The target is a VapC9 PIN-like domain-containing protein from Candidatus Micrarchaeota.

Target sequence: MLEAVLDTNFLMLAHQFHVDIFGELRELLGGYKAVTCEGVIRELQRLSLEKGDDSAAARYALKMLKMREVEVKSNAGEVDEWILEYCAKKGAVACTVDKELVEKLKKEGVRVVVLRGKSRLQLA

Starting binder, a nanobody numbered sequentially along its chain: QVQLVESGGGLVQPGRSLRLSCAASGYPVDLFSNAWYRQAPGKQRELVASISFFGKINYADSVKGRFTISRDNGKNTVYLQMNSLKPEDTAVYYCNVPDLGYWGQGTQVTVSS

The two are predicted to dock like this:
């Protein structure tokens, strides 16, 4: 089954821009399994304790991950490096809005889902 | 600021029940792991029960079937229901947030005739 790997900032889009990221992924990819890593969970948890809009977005993202029963992988090292290696090795789709990471993923032949115009998900 | 306040401890006879509460502030209990530890005099602190972010529950072998960990998101509180208490359960019980490294001050449970 096709896997879609979700990074921290991508997960926060749902609250920040009122985007149904899972519904949009379903429309874009069809059958897929959402995946993330422990490093993303830890980053969202730390953000959830900060002040401001990032805290609310992080709390919403954590609730979505729990509600959707998103699979969480153990990661060694940094989150961005894990995403690159995992997606390249497994043929997974990467979901990120970090422009530097997007370019690295494209060089590895990994399909990337990004946010277009602050409203819709699109393959980059 | 994260704060954990335990309550519900006391002196009870063997075979009776107690319910411990851990009132949490500064973080939502359902978005982090939560744990109960205990420490008897002269012994190391030991894990009693834990509930993960995802809701997976673990118990120490010595309390399985007798103790139940739970949480109430509306009250932001973690519970430990302790049934069929034994003298060996006598300890100070601590609430803990493993992901953040915060501890409560503890509540004494004494089980004796």
């Amino acid at each position: 089954m096709l896997e879609a790997v979700l990074d921290t900032n991508f997960l926060m889009l749902a609250h920040q821009f009122h985007v149904d990221i899972f519904g949009e992924l379903r429309e874009l990819l069809g059958g897929y399994k959402a995946v993330t890593c422990e490093g993303v969970i830890r980053e969202l948890q730390r953000l959830s304790l900060e002040k401001g809009d990032d805290s609310a977005a992080a709390r919403y993202a954590l609730k979505m991950l729990k509600m959707r029963e998103v699979e969480v992988k153990s990661n060694a090292g940094e989150v961005d490096e894990w995403i690159l290696e995992y997606c390249a090795k497994k043929g997974a789709v990467a979901c990120t809005v970090d422009k530097e990471l997007v370019e690295k993923l494209k060089k590895e032949g990994v399909r990337v889902v990004v946010l277009r115009g602050k409203s819709r998900l699109q393959l980059a | 600021q994260v704060q954990l306040v335990e309550s519900g401890g006391g002196l009870v006879q063997p075979g009776r029940s107690l319910r411990l509460s851990c009132a949490a502030s500064g973080y939502p209990v359902d978005l982090f792991s939560n744990a109960w530890y205990r420490q008897a005099p002269g012994k190391q602190r030991e894990l009693v029960a834990s509930i993960s972010f995802f809701g997976k529950i673990n118990y120490a072998d010595s309390v399985k079937g007798r103790f139940t960990i739970s949480r109430d998101n509306g009250k932001n509180t973690v519970y430990l229901q302790m049934n069929s208490l034994k003298p060996e359960d006598t300890a100070v019980y601590y609430c803990n947030v493993p992901d953040l490294g915060y501890w409560g001050q503890g509540t004494q449970v004494t089980v004796s005739s």

All structures and binding effects described here are inferred by computation, and none has been measured.

## Step 1: L100F

The starting binder is the first template, the design on which changes are made and against which they are judged. L100F replaces a CDR3 leucine that rests against the target's Leu49. For the binder carrying L100F, association with the target is predicted to be favored, and it becomes the template.

Phe100 keeps Leu49 and also reaches the target's Gln45 and Arg46, probably because a broad ring covers more of this helix face. The binder's Tyr27 and Tyr102 also settle against Leu49, and its Leu31 meets the target's Lys63.

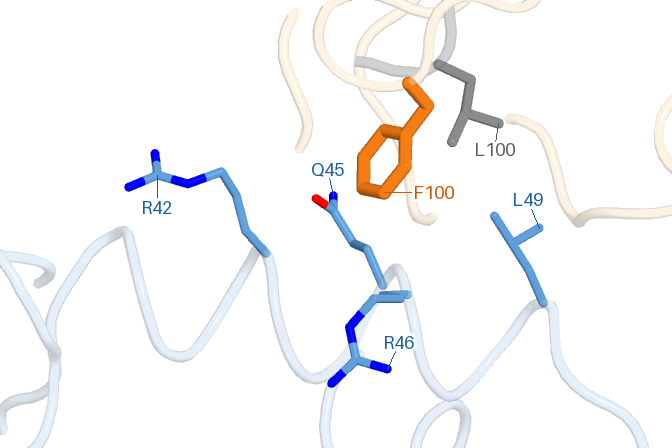
L100F beside the target's Arg42, Gln45, Arg46 and Leu49, with the old side chain gray, the new one orange and target residues blue. These views use one predicted model apiece and draw its polar contacts as dashes; some don't hold up in repeat predictions, and the text doesn't count them.

## Step 2: Y102S

Y102S shortens the CDR3 tyrosine that now lies against the target's Leu49. It is likely a large setback for predicted binding.

Ser102 makes no lasting contact. The binder's Tyr27 also leaves Leu49, and Phe100 loses the target's Gln45 and Arg46. The tyrosine appears to support a cluster of rings that a small polar side chain cannot hold together.

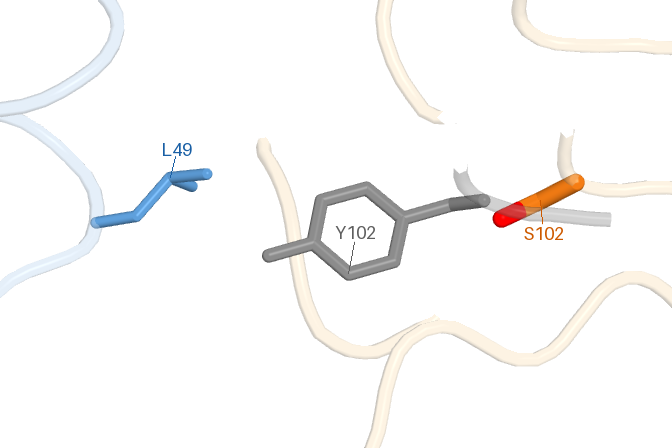
Y102S beside the target's Leu49.

## Step 3: S33T and F100M

The binder's Ser33, in CDR1, only grazes the target's Gln45, while Phe100 covers Gln45, Arg46 and Leu49. If the binder is given S33T and F100M, it is predicted to bind the target worse.

Thr33 has no stable contact, and Met100 misses Arg46. The binder's Tyr27 loses Leu49, and Leu31 loses the target's Lys63. A flexible chain may cover the helix less well than a ring, though the threonine could share the blame.

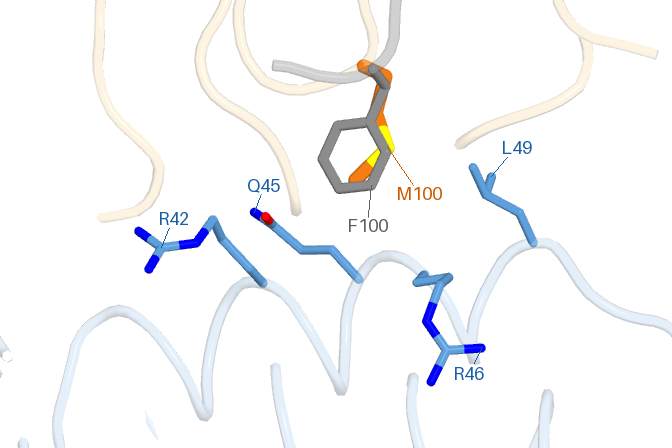
F100M with the target's Arg42, Gln45, Arg46 and Leu49.

## Step 4: P28E and F54Q

Pro28 in CDR1 leans on the target's Arg59, and Phe54 in CDR2 on Val72, a target strand residue. The binder is altered by P28E and F54Q. Its predicted grip is thereby tightened, and this design, which retains Phe100, becomes the template.

Glu28 forms a salt bridge with the target's Lys63, Gln54 still touches Val72, and the binder's Tyr27 eases away from Leu49. An acid suits a helix bearing Arg59, Lys63 and Lys66, so the bridge is a plausible cause, but neither change is tested alone.

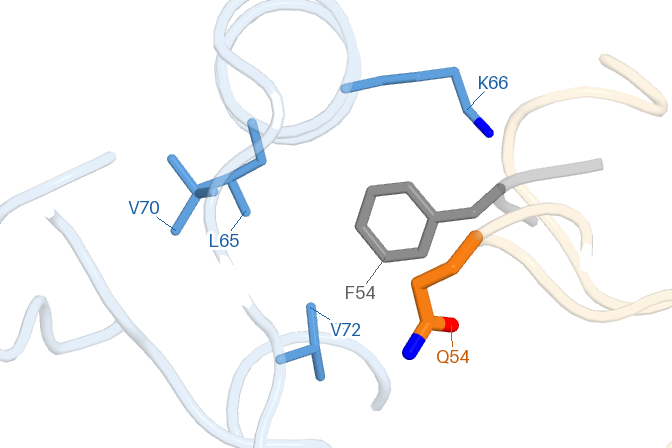
F54Q with the target's Leu65, Lys66, Val70 and Val72.

## Step 5: L31S and F53E

The binder's Leu31, in CDR1, contacts the target's Leu62 and Lys63 and hydrogen-bonds to Gln45 through its backbone. Phe53, in CDR2, sits against the target's Ile41, Leu62 and Lys66, with a backbone hydrogen bond to Lys66. With L31S and F53E, predicted association is strongly disfavored relative to the template.

The variant cannot be placed reliably on the target, so its contacts are unknown. Putting a small polar group and a charge in place of the hydrophobic side chains around Leu62 probably removes the core of the interface. Their separate shares are unclear.

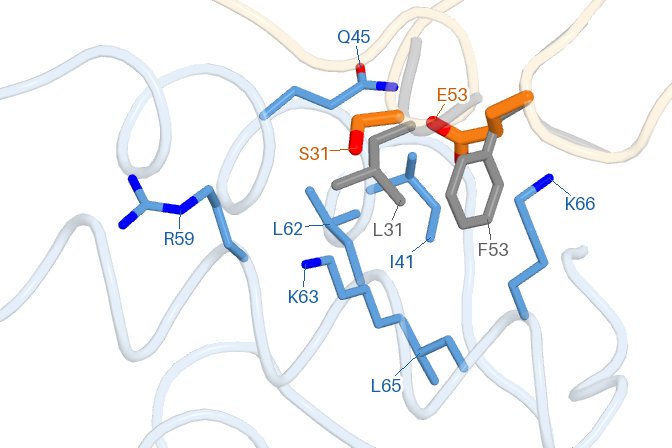
F53E and L31S, laid onto the template's pose, with the target's Ile41, Gln45, Arg59, Leu62, Lys63, Leu65 and Lys66.

## Step 6: Q54L

Q54L puts a hydrophobic side chain where the binder's glutamine meets the target's Val72. It is likely a wash for modelled binding, and the template keeps Gln54.

Leu54 touches Val72 too. Phenylalanine, glutamine and leucine all make this contact, which suggests the position cares little about polarity.

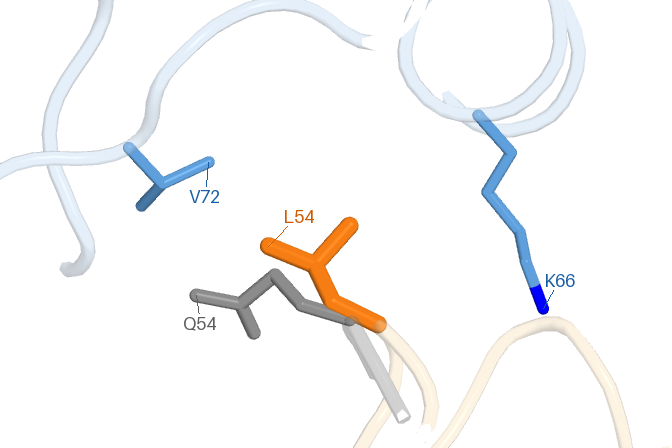
Q54L near the target's Lys66 and Val72.

## Step 7: F53L and D99N

The binder's Phe53 spans the target's Ile41, Leu62 and Lys66, while Asp99 in CDR3 just brushes Arg42. Given F53L and D99N, the binder is predicted to bind worse.

Leu53 stays against Leu62 and Lys66 but loses Ile41 and the backbone hydrogen bond. Asn99 has no persistent contact, and the binder's Tyr102 leaves Leu49. Leucine may be too small for this site, though removing a negative charge near Arg42 could also matter.

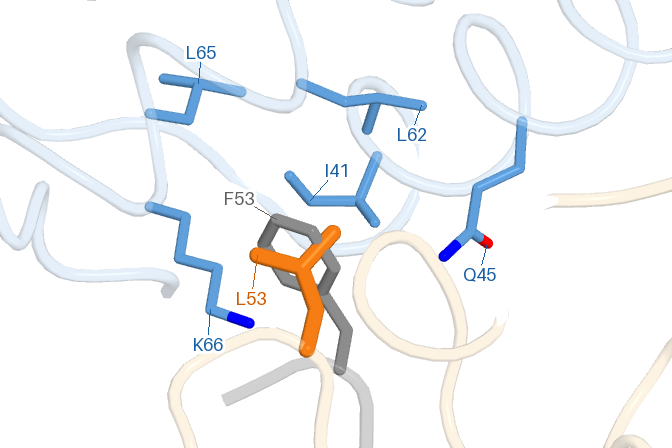
F53L among the target's Ile41, Gln45, Leu62, Leu65 and Lys66.

## Step 8: F32I

The binder's Phe32, in CDR1, lies against the target's Gln45 and Leu49. F32I exchanges its ring for a branched chain. The modelled grip is thereby loosened.

Ile32 touches the same residues, but the binder's Tyr102 comes off Leu49. The ring may both cover the helix and help position CDR3, which hydrophobic character alone would not ensure.

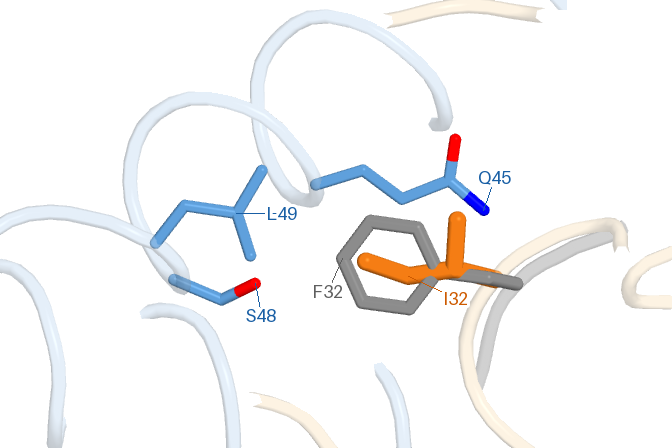
F32I facing the target's Gln45, Ser48 and Leu49.

## Step 9: F32I and Y102M

F32I now comes with Y102M, replacing the binder's Phe32, which contacts the target's Gln45 and Leu49, and Tyr102, which shares Leu49. Computed association is disfavored relative to the template.

Ile32 keeps both partners, and Met102 reaches Leu49, so the contacts do not explain the decline. F32I is already unfavorable alone, and methionine does not rescue it.

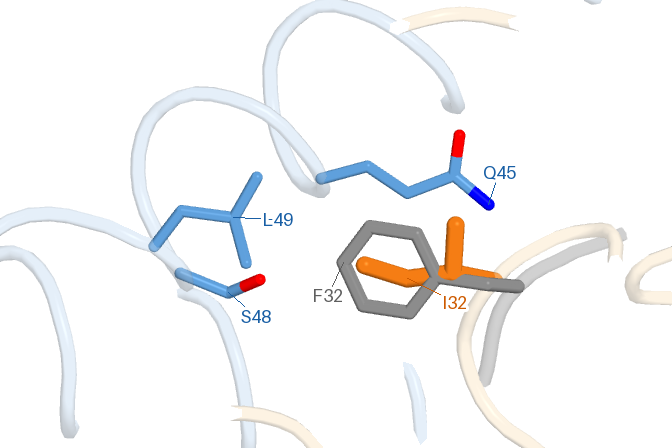
F32I, from the variant also carrying Y102M, with the target's Gln45, Ser48 and Leu49.

## Step 10: F32L

F32L offers a differently branched chain in place of the binder's ring against the target's Gln45 and Leu49. It is likely a setback for predicted binding.

Like isoleucine, Leu32 keeps these contacts while the binder's Tyr102 loses Leu49. The repetition suggests that the size and flatness of phenylalanine matter more than where a substitute branches.

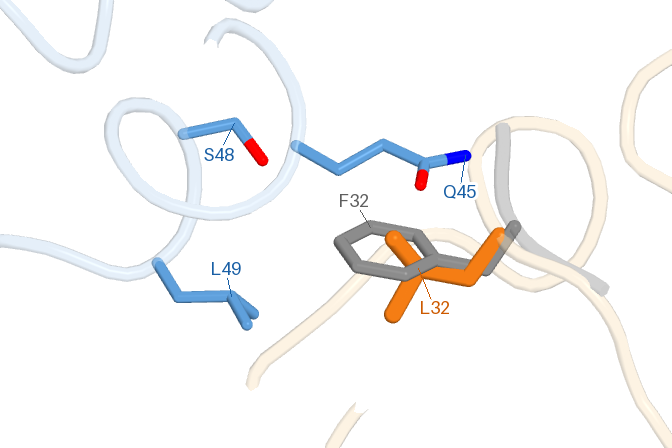
F32L beside the target's Gln45, Ser48 and Leu49.

## Step 11: L31Q

L31Q puts a polar amide where the binder's leucine meets the target's Leu62 and Lys63. With this change, the binder is expected to bind worse.

Gln31 keeps Leu62 and the backbone bond to Gln45, and adds a hydrogen bond to the backbone of the target's Arg59. However, it loses Lys63, as does the binder's Glu28. The new bond apparently cannot repay the lost salt bridge and the cost of burying a polar group.

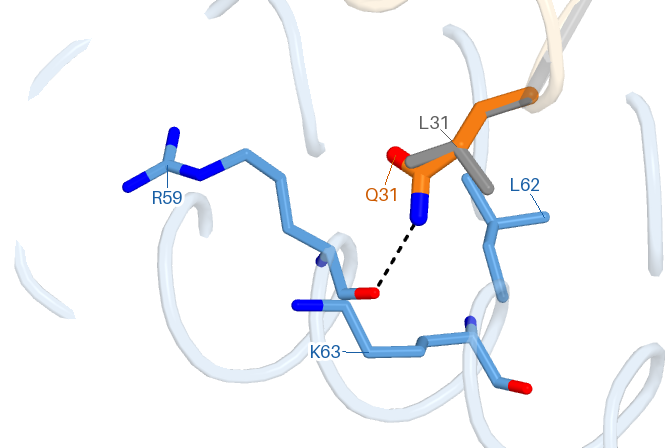
L31Q with the target's Arg59, Leu62 and Lys63.

## Step 12: Q54L and F100W

The binder's Gln54 touches the target's Val72, and Phe100 covers Gln45, Arg46 and Leu49. The binder is altered by Q54L and F100W. Its predicted grip stays about as it was, and neither change is carried forward.

Both new residues keep their predecessors' contacts, and the binder's Glu28 gains a salt bridge with the target's Arg59. Since Q54L is neutral alone, tryptophan seems tolerated at position 100, with no evident reward for its extra bulk.

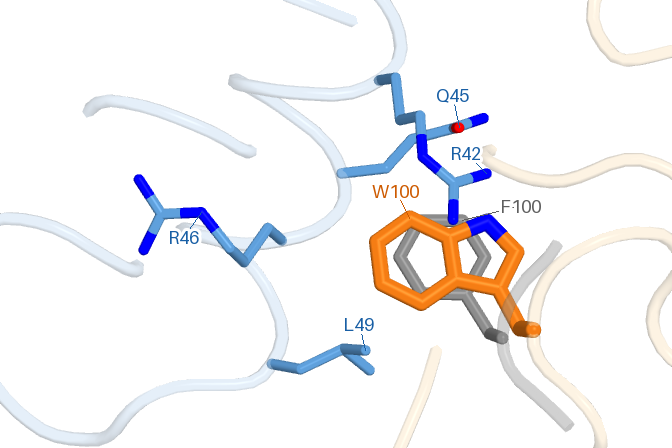
F100W against the target's Arg42, Gln45, Arg46 and Leu49.

## Step 13: G26W and F32H

In CDR1, Gly26 is at the fringe of the target's Leu49, and Phe32 rests on Gln45 and Leu49. For the binder carrying G26W and F32H, association is predicted to be disfavored.

Trp26 finds no stable partner. His32 keeps the old contacts and adds a hydrogen bond to the target's Ser48. A smaller, more polar ring may suit Leu49 less well, or the loop may need its glycine; this pairing cannot tell them apart.

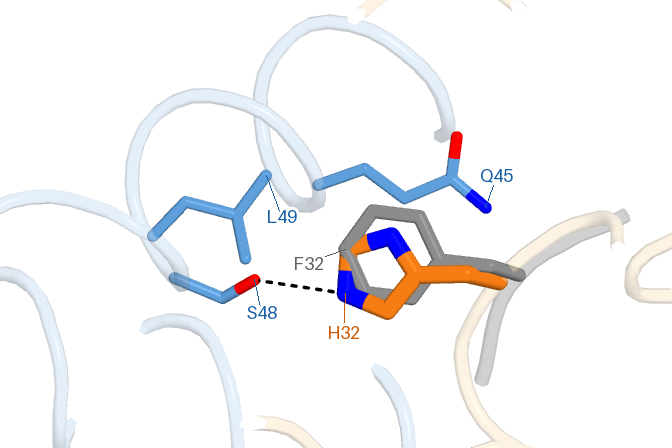
F32H near the target's Gln45, Ser48 and Leu49.

## Step 14: L31W

L31W greatly enlarges the binder side chain that meets the target's Leu62 and Lys63. It is likely a severe setback for computed binding.

Trp31 keeps those contacts and the backbone bond to Gln45, while the binder's Glu28 loses its bridge to Lys63. L31Q breaks that bridge at a smaller cost, so the contacts explain only part of the result. The large ring probably crowds a site that fits leucine.

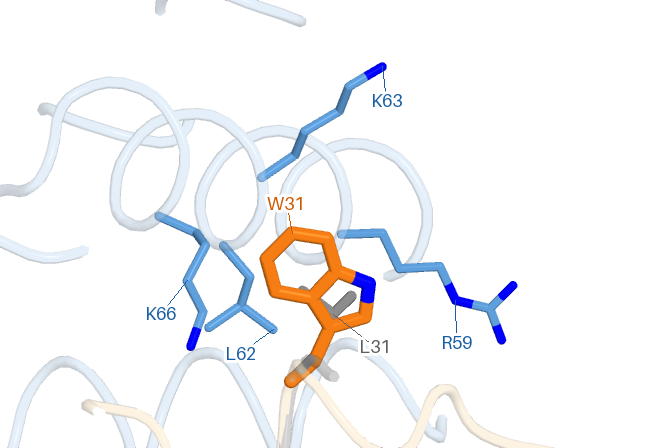
L31W among the target's Arg59, Leu62, Lys63 and Lys66.

## Step 15: Y27L

The binder's Tyr27, in CDR1, only skims the target's Leu49 in this template. If given Y27L, the binder is expected to bind no differently, so the tyrosine stays.

Leu27 sits more firmly against Leu49, and the binder's Glu28 adds a salt bridge with the target's Arg59. These gains bring no predicted benefit, perhaps because Leu49 is already well covered and exposed charges must give up water to pair.

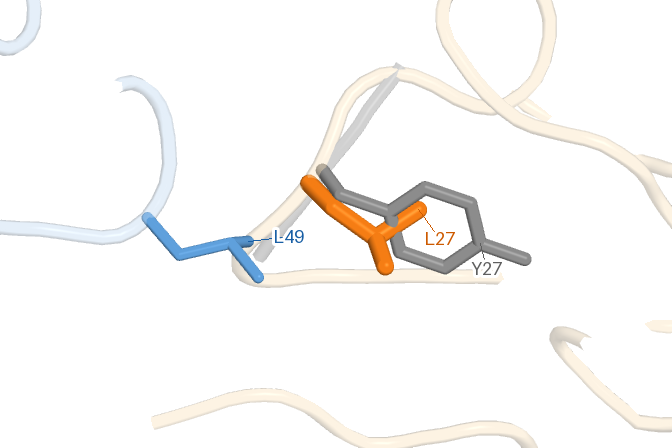
Y27L next to the target's Leu49.

## Step 16: D99P and Y102L

In CDR3, Asp99 lightly touches the target's Arg42, and Tyr102 lies against Leu49. The binder is altered by D99P and Y102L. Its computed grip is thereby loosened.

Pro99 remains marginal to Arg42, and Leu102 hardly reaches Leu49. Weaker cover of Leu49 would agree with Y102S, but proline also removes a charge and constrains the loop, so the cause is uncertain.

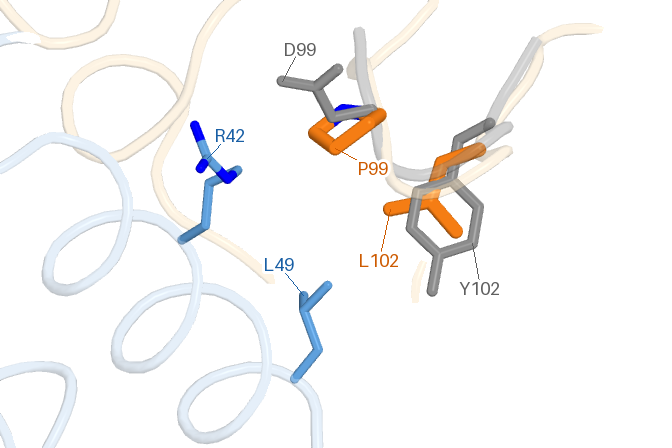
Y102L and D99P with the target's Arg42 and Leu49.

## Step 17: D30G

The binder's Asp30, in CDR1, lies along the target's Lys66, forming a salt bridge and a backbone hydrogen bond with it. For the binder carrying D30G, predicted association is on par with the template, which keeps Asp30.

Gly30 retains only the backbone bond. The side chain thus seems dispensable, and the backbone may supply what matters here.

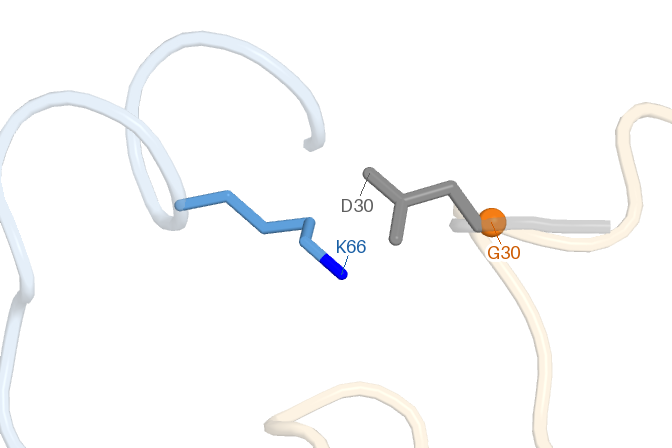
D30G beside the target's Lys66.

## Step 18: F32M and F53V

The binder's Phe32 covers the target's Gln45 and Leu49, and Phe53 engages Ile41, Leu62 and Lys66. Together, F32M and F53V are likely a major setback for predicted binding.

Met32 keeps its partners. Val53 loses Ile41, Leu62 and the backbone hydrogen bond, and only grazes Gln45 and Lys66. Valine looks too short for the site, but other replacements of Phe32 also fare poorly, so both changes may contribute.

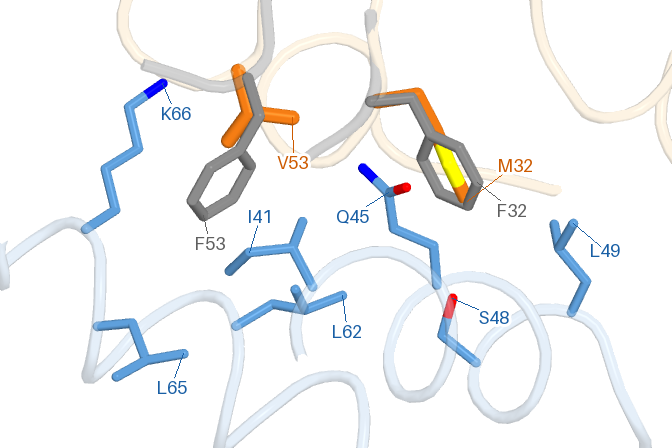
F53V and F32M with the target's Ile41, Gln45, Ser48, Leu49, Leu62, Leu65 and Lys66.

## Step 19: F100L

F100L restores the original leucine where the binder's ring covers the target's Gln45, Arg46 and Leu49. Given this change, the binder is predicted to bind worse.

Leu100 touches only Leu49, and the binder's Tyr102 loses its hold there. Glu28 gains the bridge to the target's Arg59, evidently without compensating. This mirrors step 1 and supports the value of a ring at position 100.

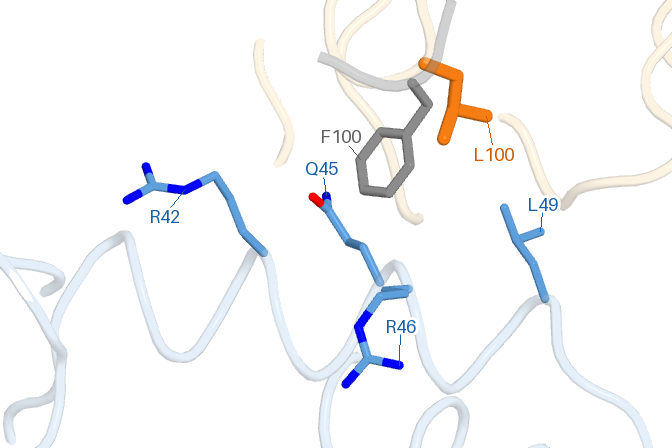
F100L with the target's Arg42, Gln45, Arg46 and Leu49.

## What this target wants

The best design is the template from step 4, carrying P28E, F54Q and L100F. It has a confidently modelled interface and is predicted to bind far better than the starting binder.

Final sequence: QVQLVESGGGLVQPGRSLRLSCAASGYEVDLFSNAWYRQAPGKQRELVASISFQGKINYADSVKGRFTISRDNGKNTVYLQMNSLKPEDTAVYYCNVPDFGYWGQGTQVTVSS

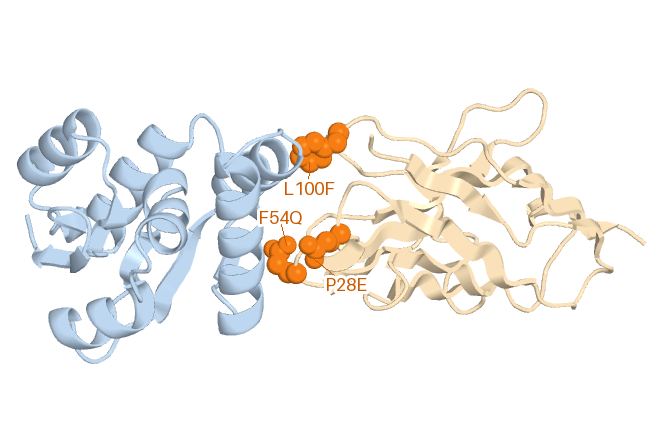
The whole final complex, with the target pale blue, the binder pale orange and the side chains that differ from the start as orange spheres.

The predictions favor aromatic cover of the target helix bearing Gln45, Arg46 and Leu49, supplied by the binder's Phe32, Phe100 and Tyr102. Phenylalanine is preferred at position 32, and tryptophan appears acceptable at 100. Around the target's Leu62, they favor closely fitting hydrophobic side chains: leucine at binder position 31 and phenylalanine at 53, although the latter is only ever changed alongside another residue.

An acid at binder position 28, paired with the target's Lys63, is worth keeping, though its contribution is not isolated. Positions 27, 30 and 54 tolerate the changes tried. The binder's framework Arg71 remains near the like-charged target Lys66, and the effect of relieving this is untested.

The predictions argue against aliphatic substitutes at binder positions 32 and 100, a small polar residue at 102, a polar or oversized one at 31, and probably a smaller or charged one at 53. They also discourage trading hydrophobic fit for an extra hydrogen bond or salt bridge, since the variants that do so are not predicted to bind better.